The target is a resolvase/invertase-type recombinase catalytic domain-containing protein from Brevibacillus.

Target sequence: MVAVFIRTASDDFRKTERQMESYMPHVKNVAHKVYIEIDVKTIDSDRPGLSQLIADIEAGLVNKVICHSAERISRNPVELGKFMQLANQKNVPLVFAE

Starting minibinder sequence: SEEVIRKLRKLIRRLKRALKSGGGKISISEIINIAYVFQSFDVDVEMAKLFMRVLRLNQEGKVEEAKKALKELIEELEPKLKELEEEEEEN

Computed backbone of the complex, before any changes:
Amino acid sequence: MVAVFIRTASDDFRKTERQMESYMPHVKNVAHKVYIEIDVKTIDSDRPGLSQLIADIEAGLVNKVICHSAERISRNPVELGKFMQLANQKNVPLVFAE
Amino acid sequence: SEEVIRKLRKLIRRLKRALKSGGGKISISEIINIAYVFQSFDVDVEMAKLFMRVLRLNQEGKVEEAKKALKELIEELEPKLKELEEEEEEN
Repeated sequence: MVAVFIRTASDDFRKTERQMESYMPHVKNVAHKVYIEIDVKTIDSDRPGLSQLIADIEAGLVNKVICHSAERISRNPVELGKFMQLANQKNVPLVFAE
Repeated sequence: SEEVIRKLRKLIRRLKRALKSGGGKISISEIINIAYVFQSFDVDVEMAKLFMRVLRLNQEGKVEEAKKALKELIEELEPKLKELEEEEEEN
């Protein structure tokens, strides 16, 4: 299925809602799953959405990932690089709908 | 599976609790808890849009609109839970 990865700050909900409208044509009549992360300053981030997405890619369940930008996956270059390597290894294209 | 059913029941319970708490204002802590449970399901883009709409309306202080959107989200999830429960019982 197609994975839609959404990462939003708590002051960004309107922008994120608008961005989701641009994803609709890409997932219409396509099996898909949305992964949602909400960034809050006061909560330790263990990246539950990214962790679940990684697990699903490793299980071979995902054939494409759609998200806004690479930074939404991770601002850490090492973590982002590992994710991109996994996606490439599993033949999962990343589509950035910036 | 039984795990997915348990988590979906928990999500619906948390959403209903949020609906009842003080005019639709959902705390950041509760939003995070709901989002954690959301990762356990095959959430489609329509459900994700409803959830994001609830969060936006709640943040903007549009209490009655946020309650309506939250009620719509629960109404989308309950049939999915019932379908999963029926599938498990048949096996």

Every structure and every effect on binding described here is predicted by computation rather than measured.

The first design, Phe41Tyr + Lys49Val, ranks level with the starting binder, which remains the running best. In a binder loop, Phe41 only grazes target Lys33, and tyrosine makes no lasting contact. On the binder's third helix, Val49 still lies against target Met20 but cannot form lysine's salt bridge to Glu21. Binder Arg53 takes up that pairing, which may compensate.

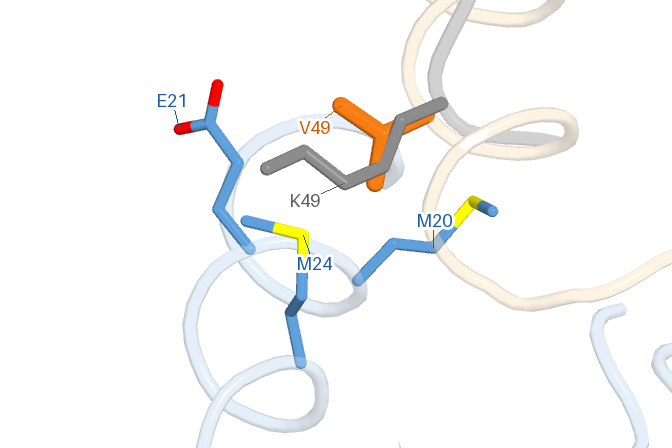
Lys49Val beside target Met20, Glu21 and Met24, with the old side chain in gray, the new one in orange and target residues in blue. The close-ups each come from a single predicted structure, whose polar contacts are dashed; only those that persist from model to model count as bonds in the text.

Ala48Glu + Arg53Ala ranks far lower, and the binder can no longer be placed reliably on the target. Both positions are on the third helix, where Ala48 rests on target Val34 and Arg53 brushes target Glu17. Forcing a carboxylate against a hydrophobic strand is a plausible cause, though losing a positive charge near an acidic residue could also contribute.

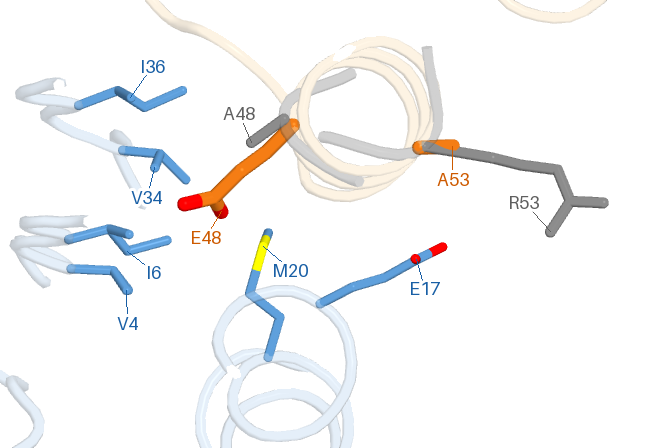
Ala48Glu + Arg53Ala laid onto the earlier design's pose, near target Glu17, Met20, Val34 and Ile36.

With Met52Gly, the design is expected to be a much weaker binder and again has no dependable pose. Met52 reaches from the third helix to target Thr8, Phe13, Thr16, Glu17 and Met20. Glycine has no side chain to fill that space and tends to destabilize helices, so both packing and fold may suffer.

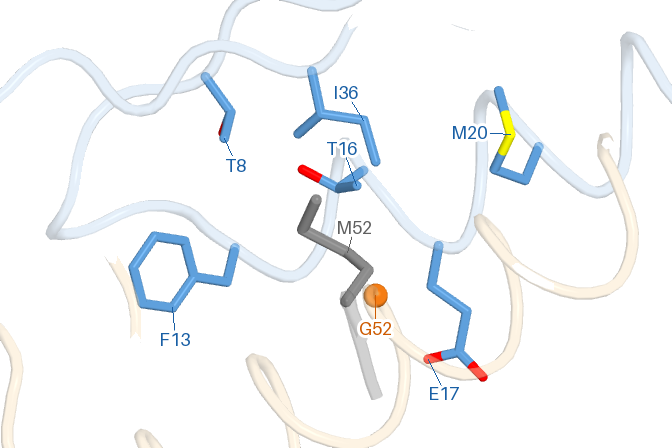
Met52Gly with target Thr8, Phe13, Thr16, Glu17 and Met20.

Gln59Leu ranks lower. Near the end of the binder's third helix, glutamine lies against target Phe13, whereas leucine only skims that ring and target Ser10. Binder Met52 also loses touch with Phe13. Added hydrophobicity seems to offer little when the side chain does not settle onto its partner.

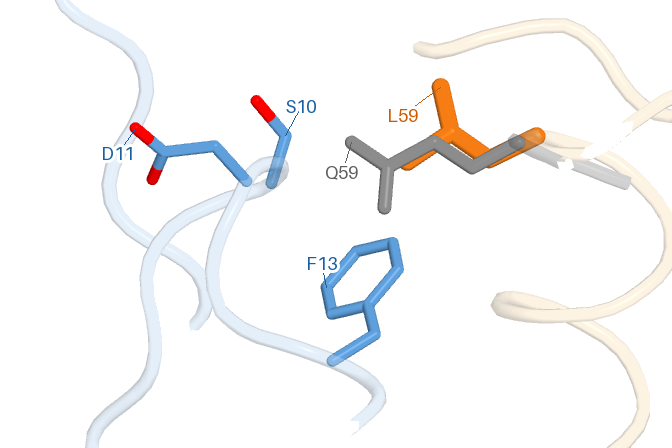
Gln59Leu near target Ser10, Asp11 and Phe13.

Val45Leu + Lys49Leu is expected to be a stronger binder and becomes the running best. At the start of the third helix, Leu45 keeps the backbone hydrogen bond to target His32 and the packing on Met24 and Val27. It gives up side-chain contact with His32 but now reaches Met20, Tyr23 and Val34. Binder Leu49 trades the Glu21 salt bridge for packing on that residue, while staying on Met20. Fuller coverage of this hydrophobic patch probably helps, though neither replacement can be credited alone.

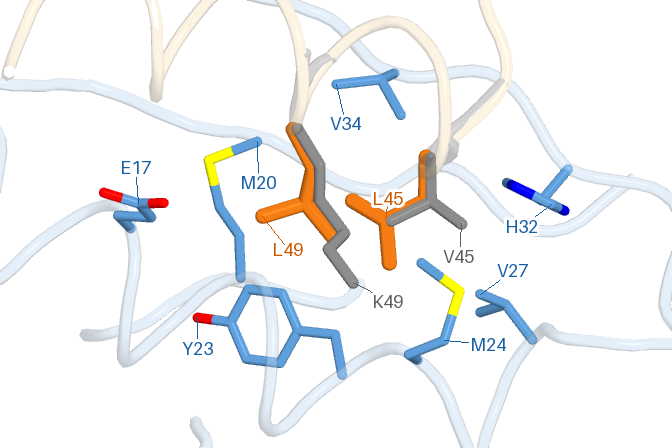
Val45Leu + Lys49Leu among target Met20, Tyr23, Met24, Val27, His32 and Val34.

Ala35Val ranks higher and is carried forward in the new running best. Ala35, on the binder's second helix, has no persistent target contact at this stage. Valine's extra methyl groups reach target Ile38, apparently closing a small nonpolar gap. Elsewhere, binder Arg53 comes to rest on target Glu17, and binder Gln59 gains a hydrogen bond to the backbone of target Ser10.

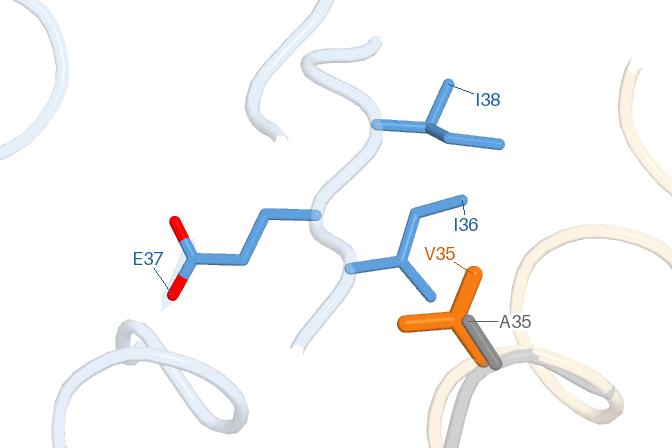
Ala35Val beside target Ile36, Glu37 and Ile38.

The next design, Leu45Phe + Glu60Asp, ranks far lower. Binder Phe45 keeps leucine's partners and adds target Val4 and His32, while Asp60, at the end of the third helix, retains the salt bridge to target Arg14. Nearby packing does slip: binder Asp44, Glu46 and Leu49 lose target His32, Met24 and Glu17, respectively. These shifts do not clearly explain so large a drop, and it cannot be assigned to either replacement.

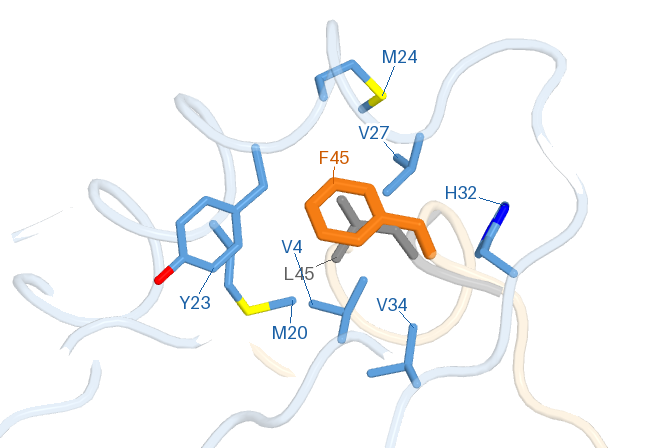
Leu45Phe surrounded by target Val4, Met20, Tyr23, Met24, Val27, His32 and Val34.

Ala48Val + Arg53Glu is expected to be a weaker binder. Val48 adds target Met20 and Ile36 to alanine's contact with Val34, but binder Phe51 loses Ile36. At binder position 53, salt bridges to target Glu17 and Glu21 give way to a negative charge close to Glu17. Repulsion is a likely cost, although crowding by valine is also possible.

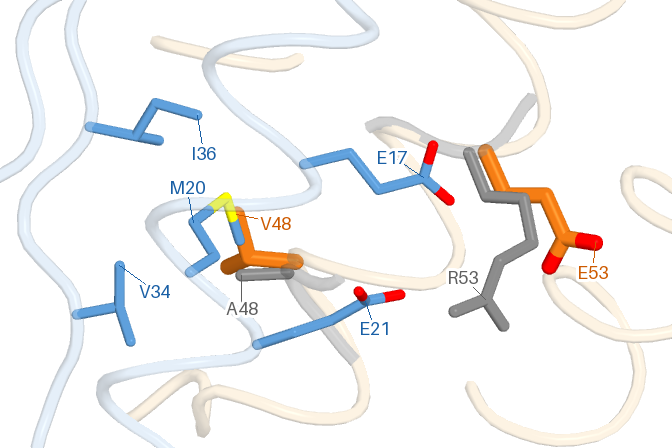
Ala48Val + Arg53Glu with target Glu17, Met20, Glu21, Val34 and Ile36.

Ser40Asn ranks lower, even though neither side chain at this second-helix position holds a contact with the target. The effect appears indirect. Binder Tyr36 loses its hydrogen bond to target Asp46, and both Tyr36 and binder Gln39 come away from target Pro48. New packing by binder Gln39 on target Ile36 and binder Asp42 on target Lys33 seems not to make up for this.

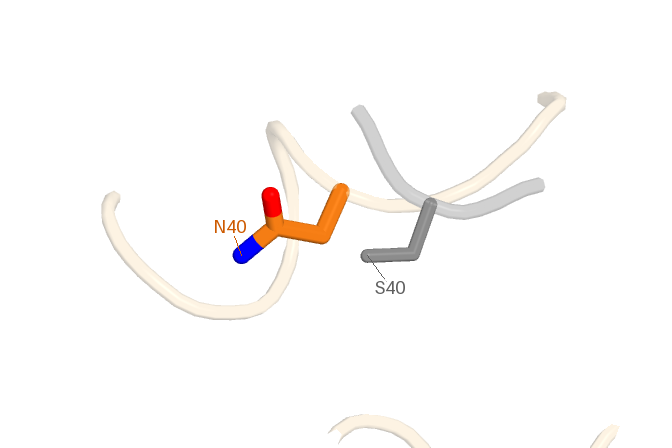
Ser40Asn, with no target residue close enough to be drawn.

Asp44Ser + Met52Ile ranks higher and takes over as the running best. In the binder loop, Asp44 leans on target His32, whereas serine only grazes His32 and Val34. Binder Ile52 keeps target Phe13 and Met20 but exchanges Thr16 and Glu17 for Ile36 and Ile38, a more hydrophobic set of partners that links the target's helix to its strand. Binder Phe38 and Arg56 also gain packing on target Ile36 and Phe13, respectively, while some other contacts go, including the salt bridge from binder Asp42 to target Lys33. Isoleucine's fit is an appealing explanation, but serine may share the credit.

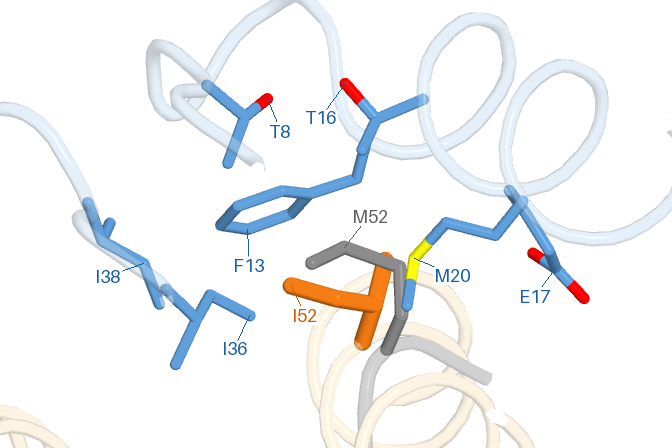
Met52Ile among target Phe13, Thr16, Glu17, Met20, Ile36 and Ile38.

Glu60Leu leaves the ranking essentially unchanged, so the running best keeps its glutamate. Leucine gives up the salt bridge to target Arg14 and finds no steady partner. However, binder Lys62 no longer sits close to the like charge of Arg14. Either these effects offset each other, or this peripheral salt bridge contributes little.

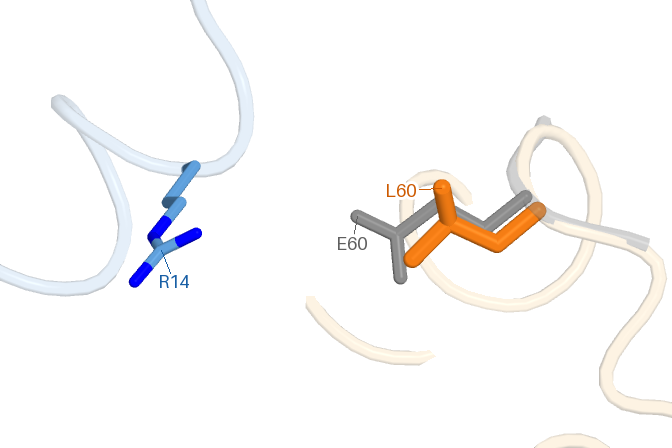
Glu60Leu near target Arg14.

Ser40Asn + Leu55Met is expected to be a weaker binder. Asn40 again stays clear of the target, and Met55, on the third helix, lies on target Phe13 as leucine does. Binder Phe51 regains target Ile36, but binder Ile32 and Ile52 lose target Ile43 and Ile38, respectively. Since Ser40Asn alone lowers the ranking of an earlier design, methionine need not be responsible.

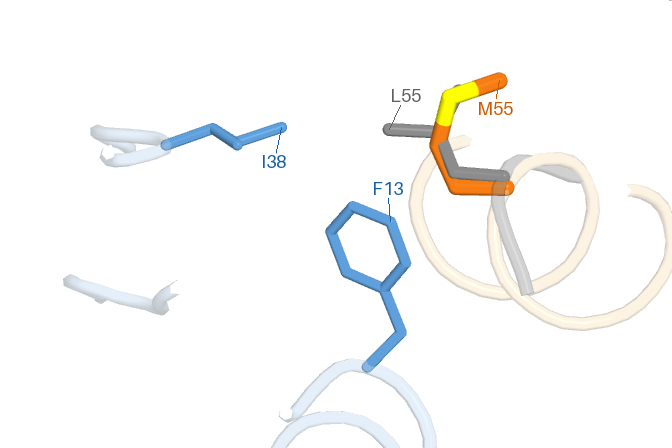
Leu55Met with target Phe13 and Ile38.

Leu45Tyr ranks about the same as the running best and is not kept. Tyrosine retains leucine's contacts, adds target Val4 and His32, and forms a hydrogen bond to the backbone of target Met20. Binder Ile52, however, loses target Met20 and Ile38, so local gains may be paid for farther along the helix. The site can evidently hold an aromatic ring, which suggests that size alone does not explain the result for Leu45Phe + Glu60Asp.

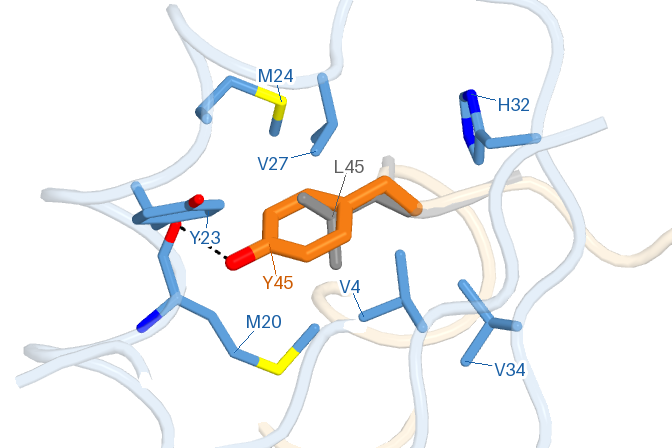
Leu45Tyr surrounded by target Val4, Met20, Tyr23, Met24, Val27, His32 and Val34.

Met47Gln + Leu55Met ranks far lower. Position 47, on the binder's third helix, has no stable target contact with either side chain, and Met55 still touches target Phe13. Binder Ile52 loses target Ile38, which seems too little to account for the drop. Polar glutamine might weaken the binder's own packing, but methionine at position 55 is not ruled out.

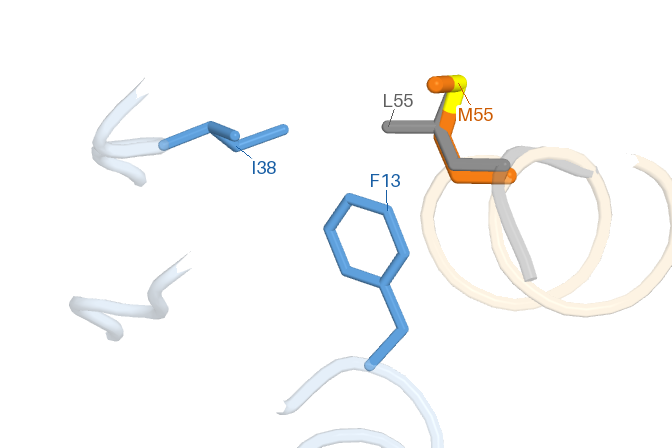
Leu55Met beside target Phe13 and Ile38.

With Ile52Ala, the design is expected to be a weaker binder. Alanine reaches only target Met20, leaving behind Phe13, Ile36 and Ile38, and binder Arg53 loses its salt bridge to target Glu21. Binder Ala48 gains contact with Met20, but this apparently cannot replace the missing bulk. As with glycine, the result points to a need for a sizeable hydrophobic side chain here.

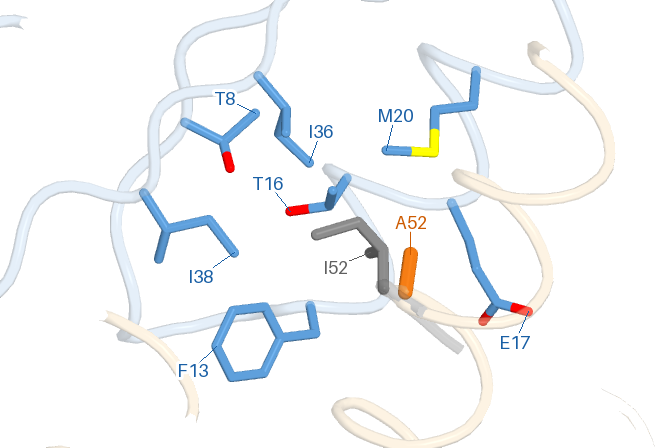
Ile52Ala with target Phe13, Met20, Ile36 and Ile38.

Leu11Ala + Val43Ile ranks far lower. In the binder loop, Val43 makes a backbone-to-backbone hydrogen bond with target Val34, whereas isoleucine only packs against it. Binder Phe38 also loses target Ile36, and binder Gln39 loses its links to target Lys33 and Gln52. Position 11, on the first helix, has no steady target contact, but alanine could leave a cavity within the binder. Disturbed backbone pairing, a looser fold or both may be at work.

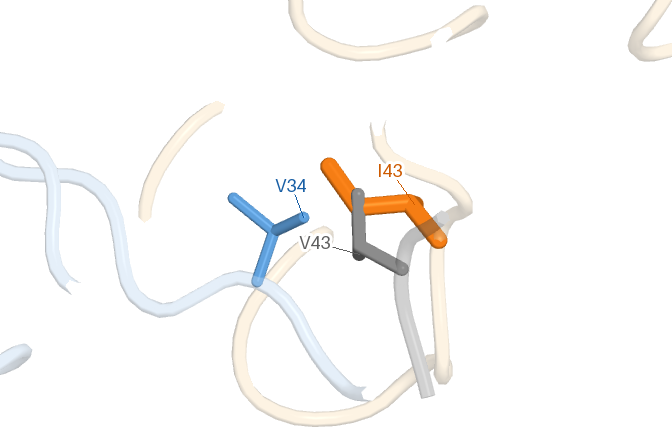
Val43Ile next to target Val34.

The best design overall carries Ala35Val + Asp44Ser + Val45Leu + Lys49Leu + Met52Ile. It ranks far higher than the starting binder, and its interface is predicted with confidence.

Final sequence: SEEVIRKLRKLIRRLKRALKSGGGKISISEIINIVYVFQSFDVSLEMALLFIRVLRLNQEGKVEEAKKALKELIEELEPKLKELEEEEEEN

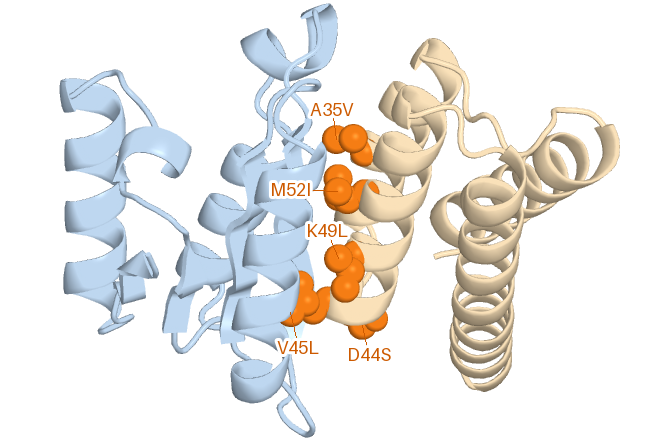
The whole final complex, with the target in pale blue, the binder in pale orange and the side chains that differ from the start as orange spheres.

The predictions favor a well-fitted hydrophobic face on the binder's third helix. Position 52 needs nonpolar bulk, with isoleucine spanning target Phe13, Met20, Ile36 and Ile38. Binder Leu45 covers the patch formed by target Met20, Tyr23, Met24, Val27 and Val34, and tyrosine there does about as well. Binder Leu49, a small Ala48, Phe51 and Leu55 complete this face. On the second helix, position 35 prefers valine to alanine against target Ile38, with binder Ile32 and Phe38 extending the nonpolar contact.

Around this core, the favored designs keep backbone hydrogen bonds from binder Val43 and Leu45 to target Val34 and His32. Binder Tyr36 bonds to target Asp46, and binder Gln39 to the backbone of target Ile36. Binder Arg53 and Arg56 supply positive charge toward the target's Glu17 and Glu21 patch, while glutamine is preferred to leucine at binder position 59, beside target Ser10 and Phe13. The salt bridge from binder Glu60 appears dispensable.

The predictions argue most directly against glycine or alanine at binder position 52, leucine at 59 and asparagine at 40. On the less certain evidence of paired replacements, they also disfavor acidic residues at 48 or 53, disturbing the backbone pairing at 43, and making Leu11 smaller or Met47 polar, even though those two residues lie outside the interface. Extra contacts at one position are not enough if packing is lost elsewhere.